The target was a DUF7716 domain-containing protein from Burkholderiales.

Target sequence: MNSLTVNSYYKIDDLIEIVKNKEDRDSIYMVYVPDGTDDLSVGMQVYVGDVPDFDEDDNEVFPDFVGNNGLEVGYRRDQFQDVIDLAYRQKPTVSIDEVVECLNHYAEYDDFLDLS

Starting antibody Fv, with heavy chain (HC) and light chain (LC) each numbered sequentially: VH: QVQLLESGGKLVKPGGSLRLSCAASGFTFDDYLMIWIRQAPGKGLEWISYITNEGNLTIYADSLMGRFTISRDNAKNSLYLQMNSLRTEDTAVYYCARGDYVTLPNGRLLYLLEHWGQGTLVTVSS VL: DIVMTQSPLSLPVTPGEPASISCRSSQSLLRSDGYTYLEWYLQKPGQSPQLLIYLVSNRASGVPDRFSGSGSGTDFTLKISRVEAEDAGVYYCMQSRKLPRTFGGGTKVEIK

In silico complex, binder last:
Amino acid sequence: MNSLTVNSYYKIDDLIEIVKNKEDRDSIYMVYVPDGTDDLSVGMQVYVGDVPDFDEDDNEVFPDFVGNNGLEVGYRRDQFQDVIDLAYRQKPTVSIDEVVECLNHYAEYDDFLDLS
Amino acid sequence: QVQLLESGGKLVKPGGSLRLSCAASGFTFDDYLMIWIRQAPGKGLEWISYITNEGNLTIYADSLMGRFTISRDNAKNSLYLQMNSLRTEDTAVYYCARGDYVTLPNGRLLYLLEHWGQGTLVTVSS
Amino acid sequence: DIVMTQSPLSLPVTPGEPASISCRSSQSLLRSDGYTYLEWYLQKPGQSPQLLIYLVSNRASGVPDRFSGSGSGTDFTLKISRVEAEDAGVYYCMQSRKLPRTFGGGTKVEIK
């Protein structure tokens, strides 16, 4: 069951719920944030958009929409899914605030936050 | 040719409200993010806010404390800044700007402020 | 917010002579991608600001090669090799590393 619409803005809370419920698995996407975003916060909007194309030299070619709107890569799909899945595996009652903390930890340290 | 023209600046008493407009021409307005920047008399530049091409996402400088609202009407090629609870420190020339981007060698996109309007003066004084 | 500090506040220059403007940031403008997010703007008298330099050292389109930028981390310099009359105005550095983007206080270049 797929409830994710690519090329749409999502409140991060709602997006986390979709990913938690695995309702995004038939979609190919990237999570974009405003350029210069340091940390995600609960209630913040992010853009779920198309992945870049690659040219013959393996250079990424991002959609014009991303550049035209001052967006940057926040999370690649598999990273986003892995952080969220691991957070709920560690603590099934984890709050949205704690999941956002896990996402921010991953973005800063390239490592998963231990919730124990 | 890209043209941006701000209007609506005037003398307003503290606590008052004012709406600024920025009329755009010479490009496809609804393809671009838009930005407001201000400059107090004899002072430096201050980034205020931006709005995405369809208005779905807005970002504000913390110093505004929720008093200003950026919006756009793409059918009218117009950008707006609604300013409420005005204070004397809001006295400034207000510029609108169009975000343009460069592609870095690693594929990252960086928006730049290459096209600015002429500015409109807001004076907040009793 | 990242605080940007410029010096000097005012710089009188004789035409044909070099000029140098300093900018410092309260935190590093380097990102993990290896780029440093520092821009320079010029506001000529009675005009809107114009972009001169992005990412420390890249000249914007139409900017003469007498303008050059350098620096790293938190310390940056804009140099004008031979100042011309049209270079008069206020120069601002700006960081694009973090939101909100923030400007330095400006350096007024005056032609003697």

Every structure here was computed, and every binding outcome was a prediction from the modeled interface, not a measurement.

## Mutant 1: HC N106G

The prediction for HC N106G was that binding fell sharply. In the parent sequence, this CDR-H3 asparagine only grazed target E60, yet with glycine the antibody could not be placed reliably on the target. So faint a contact did not explain the loss, although glycine may have made the loop too flexible.

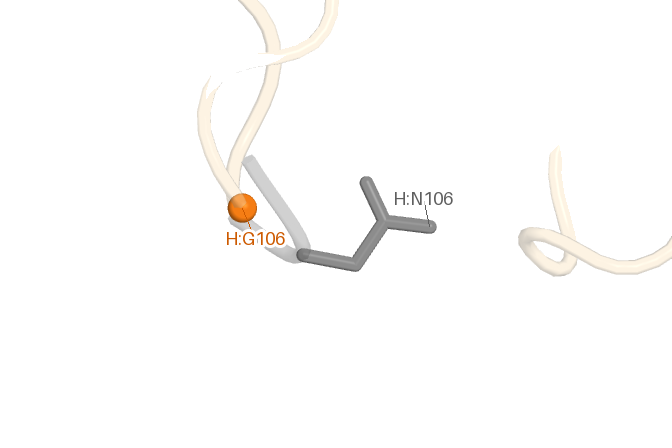
HC N106G, with the old side chain in gray and the new residue in orange; target residues, blue in close-ups, were too distant to be drawn. Dashes in these pictures mark polar contacts in a single prediction; some don't hold up in repeat predictions, and the text doesn't count them.

## Mutant 2: LC L99Q

Grafting LC L99Q onto the parent sequence greatly loosened its predicted grip. The CDR-L3 leucine had rested against target P34, D35 and G36, with a backbone-to-backbone hydrogen bond to G36. Glutamine gave no dependable model of the complex. Its polar amide was probably a poor replacement for a hydrophobic group beside the proline ring.

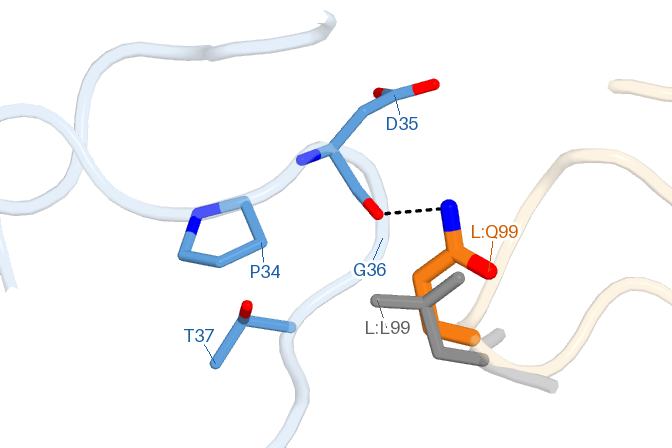
LC L99Q with target P34, D35, G36 and T37.

## Mutant 3: HC R108H

When HC R108H was tried, modeled binding dropped. The CDR-H3 arginine had formed salt bridges with target D35 and E72, whereas histidine merely brushed target F62. HC L57 also lost its packing against target Q45. Shorter and mostly uncharged, histidine was presumably ill suited to this acidic patch.

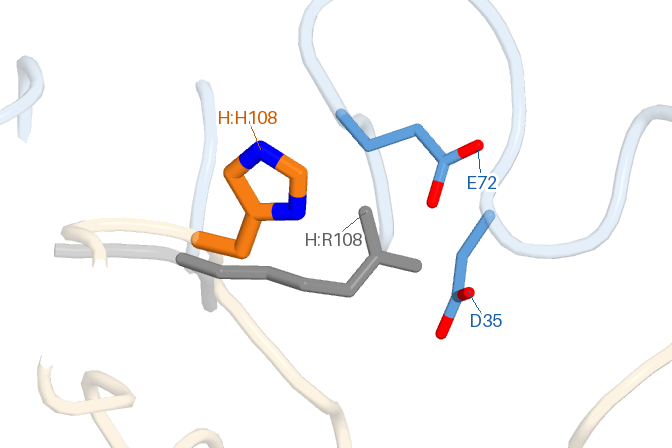
HC R108H with target D35 and E72.

## Mutant 4: HC R108A

With HC R108A, the antibody was expected to bind far less avidly. No trustworthy bound arrangement emerged. Alanine offered neither the charge nor the reach for arginine's salt bridges to target D35 and E72, a likely reason for the decline.

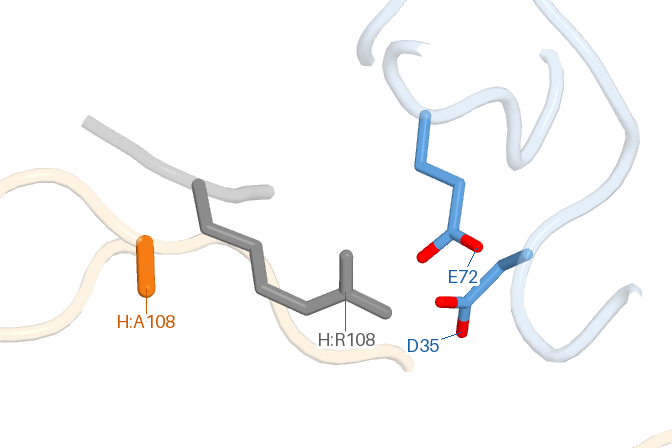
HC R108A with target D35 and E72.

## Mutant 5: LC K98N

LC K98N rendered the antibody a less potent binder in the prediction. The CDR-L3 lysine had lain against target D38 and formed a salt bridge with it. Asparagine only skimmed G36 and D38 in that target loop, suggesting that polarity could not stand in for a long, positively charged side chain.

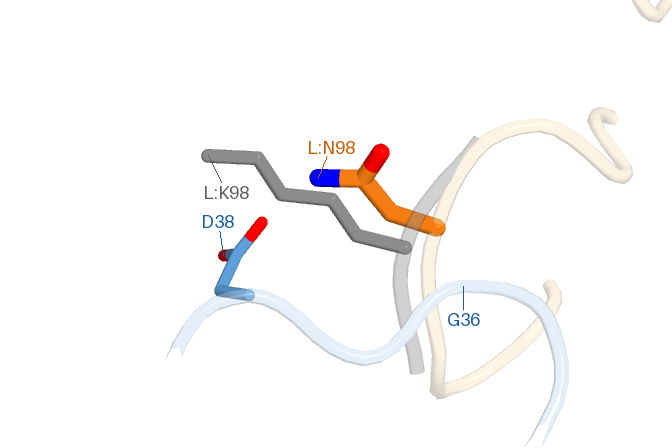
LC K98N with target G36 and D38.

## Mutant 6: HC R108L

Under HC R108L, the computed interface became much weaker, and the binding geometry was uncertain. Leucine retained more bulk than alanine but could not pair with target D35 and E72 either. Taken together, the substitutions here suggested that the site needed arginine's charge and reach.

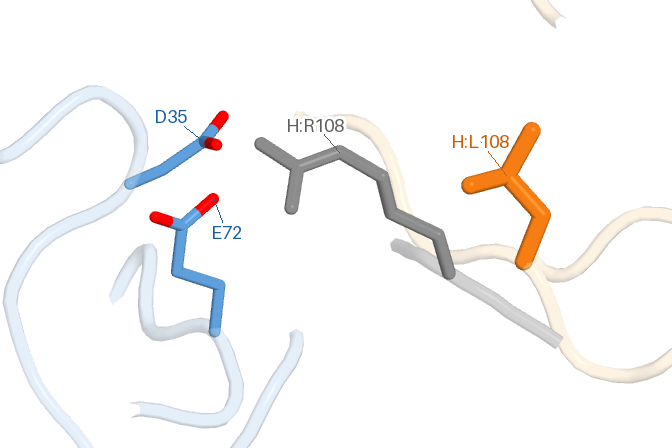
HC R108L with target D35 and E72.

## Mutant 7: HC L57T

The computed call for HC L57T was that binding went far down. This CDR-H2 leucine had packed against Y9, P34 and Q45 on the target's strands, while the mutant yielded no reliable complex. A short, polar, beta-branched side chain may have fitted poorly against the tyrosine and proline rings.

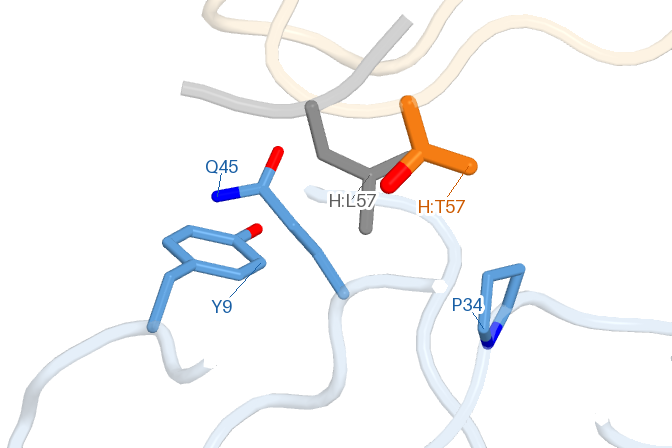
HC L57T with target Y9, P34 and Q45.

## Mutant 8: LC R101N

Placing LC R101N in the parent sequence loosened its modeled hold severely. The CDR-L3 arginine had made a salt bridge with target D35; asparagine kept no lasting contact, and HC L57 again lost its packing on target Q45. Although LC R31 and HC R108 also paired with that aspartate in the parent sequence, they apparently could not compensate. The starting design remained the parent sequence.

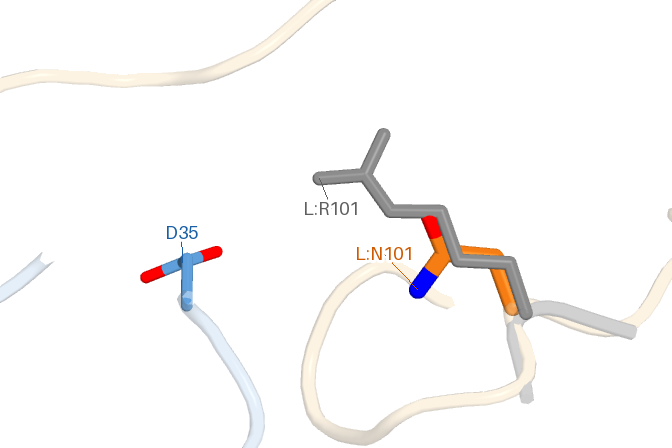
LC R101N with target D35.

## Mutant 9: HC N53T

HC N53T was tried, and predicted binding rose. The CDR-H2 asparagine had packed against N69 in a target helix and hydrogen-bonded to it through the backbone. Threonine preserved this, adding a side-chain hydrogen bond to target N69 and packing against target N68. Its hydroxyl and methyl groups plausibly let it bond and pack at once. This mutant became the parent sequence.

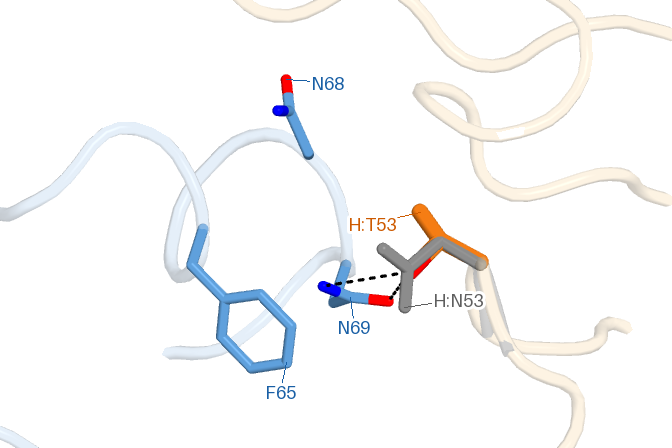
HC N53T with target F65, N68 and N69.

## Mutant 10: HC L57A

With HC L57A, the antibody was predicted to bind less avidly than the new parent sequence. Alanine still touched target Y9 but gave up leucine's contacts with target P34 and Q45. New packing of HC T52 against target Y9 apparently did not make up the difference. A methyl group seemed too small to span this surface.

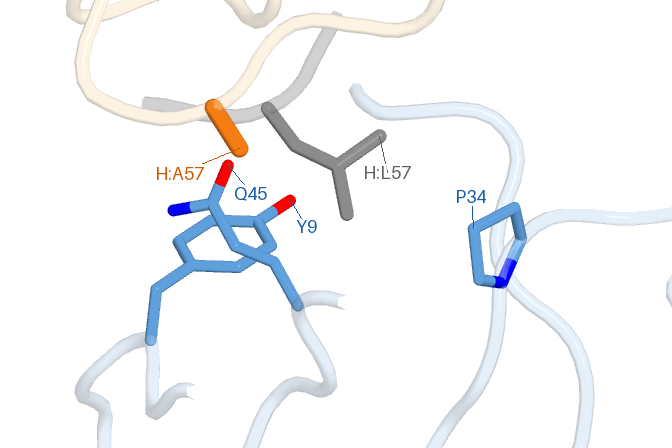
HC L57A with target Y9, P34 and Q45.

## Mutant 11: HC L57T

HC L57T, now on the parent sequence carrying HC T53, again left the antibody far less potent in modeled binding. Where leucine had covered target Y9, P34 and Q45, threonine gave no credible placement. Since the smaller alanine had cost less, lost size was probably only part of the cause, with polarity or branching adding to it.

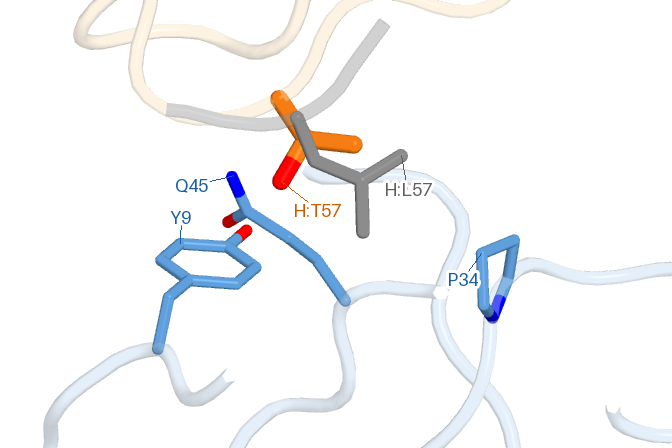
HC L57T with target Y9, P34 and Q45.

## Mutant 12: LC L99I

Under LC L99I, the predicted interface stayed about as strong. Isoleucine reproduced leucine's packing on target P34, D35 and G36 and its backbone hydrogen bond with G36. Set beside the glutamine result, this suggested that hydrophobic character mattered more than exact shape. The parent sequence kept leucine.

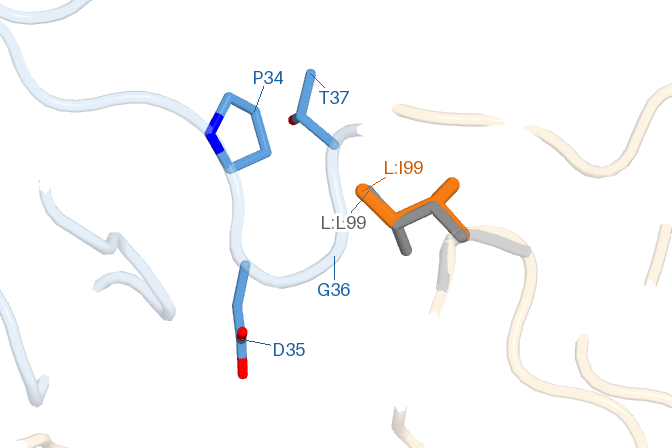
LC L99I with target P34, D35, G36 and T37.

## Mutant 13: HC T53S

For HC T53S, the prediction was that binding went down. Serine retained the hydrogen bonds to target N69 but lost threonine's packing on target N68 and N69. Elsewhere, HC Y32 gained contact with target N68, and LC L99 lost its packing on target P34. Because serine lacked only the methyl group, the comparison pointed to that group as part of threonine's advantage.

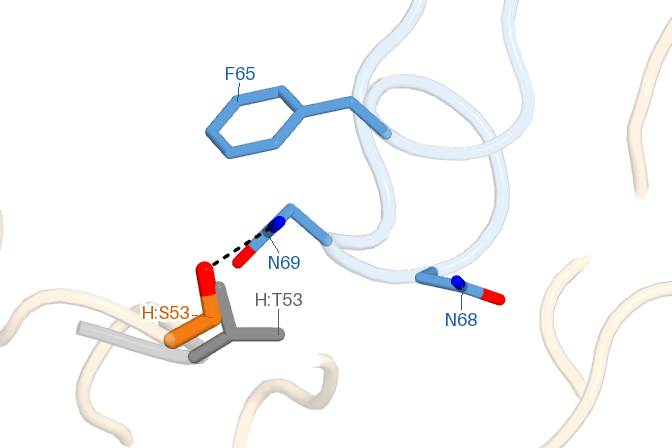
HC T53S with target F65, N68 and N69.

## Mutant 14: HC L33F

Adding HC L33F to the parent sequence improved its predicted grip. The CDR-H1 leucine had shared a backbone hydrogen bond with target N68 and packed against target N69. Phenylalanine kept the bond and spread across target N68, N69 and G70, its broad ring probably covering the end of the helix more fully.

Other contacts shifted too. HC Y50 gained packing on target P34 and a hydrogen bond to the backbone of target N69, and the backbone of HC P105 bonded to target N59. HC Y101 lost its hydrogen bond to target D64 and its packing on target N68, while HC L109 lost its contact with target G67. The benefit may therefore have come partly from rearrangement. This mutant became the parent sequence.

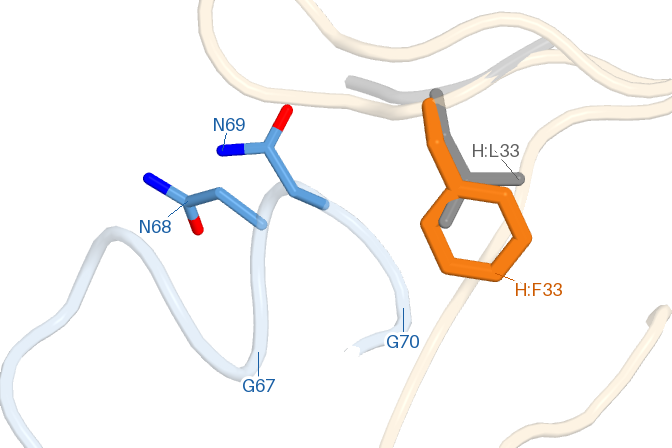
HC L33F with target G67, N68, N69 and G70.

## Mutant 15: HC Y101N

When HC Y101N was tried, modeled binding held roughly steady. In the parent sequence, this CDR-H3 tyrosine packed only against target G67. Asparagine maintained that contact and hydrogen-bonded to the same residue's backbone, perhaps offsetting the loss of the ring. The substitution was not carried forward.

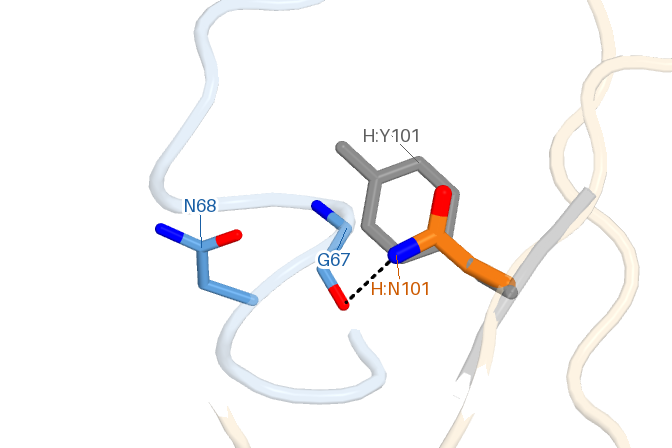
HC Y101N with target G67 and N68.

## The final design and its lessons

The best design was HC N53T + HC L33F, with a confidently modeled interface and far better predicted binding than the start.

Final sequence: VH: QVQLLESGGKLVKPGGSLRLSCAASGFTFDDYFMIWIRQAPGKGLEWISYITTEGNLTIYADSLMGRFTISRDNAKNSLYLQMNSLRTEDTAVYYCARGDYVTLPNGRLLYLLEHWGQGTLVTVSS VL: DIVMTQSPLSLPVTPGEPASISCRSSQSLLRSDGYTYLEWYLQKPGQSPQLLIYLVSNRASGVPDRFSGSGSGTDFTLKISRVEAEDAGVYYCMQSRKLPRTFGGGTKVEIK

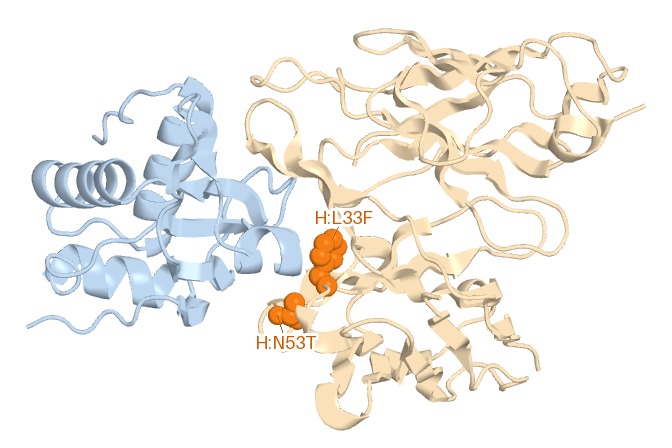
The whole final complex, with the target in pale blue, the antibody in pale orange and the side chains that differed from the start as orange spheres.

The predictions favored long, positive side chains facing the target's acidic residues. In the final complex, HC R108 paired with target E72, LC R101 with target D35, and LC K98 with target D38. LC R31, never varied, bridged target D35 and E72.

Around target P34, they favored sizable aliphatic groups: leucine at HC 57, and leucine or isoleucine at LC 99. Against the target helix at N68 and N69, they favored close packing combined with hydrogen bonding, supplied by threonine at HC 53 and phenylalanine at HC 33. In that setting, HC 101 accepted either tyrosine or asparagine.

The changes to avoid, by these predictions, were removing the charge at HC 108, LC 98 or LC 101, placing small or polar residues at HC 57, and introducing glutamine at LC 99, serine at HC 53 or glycine at HC 106.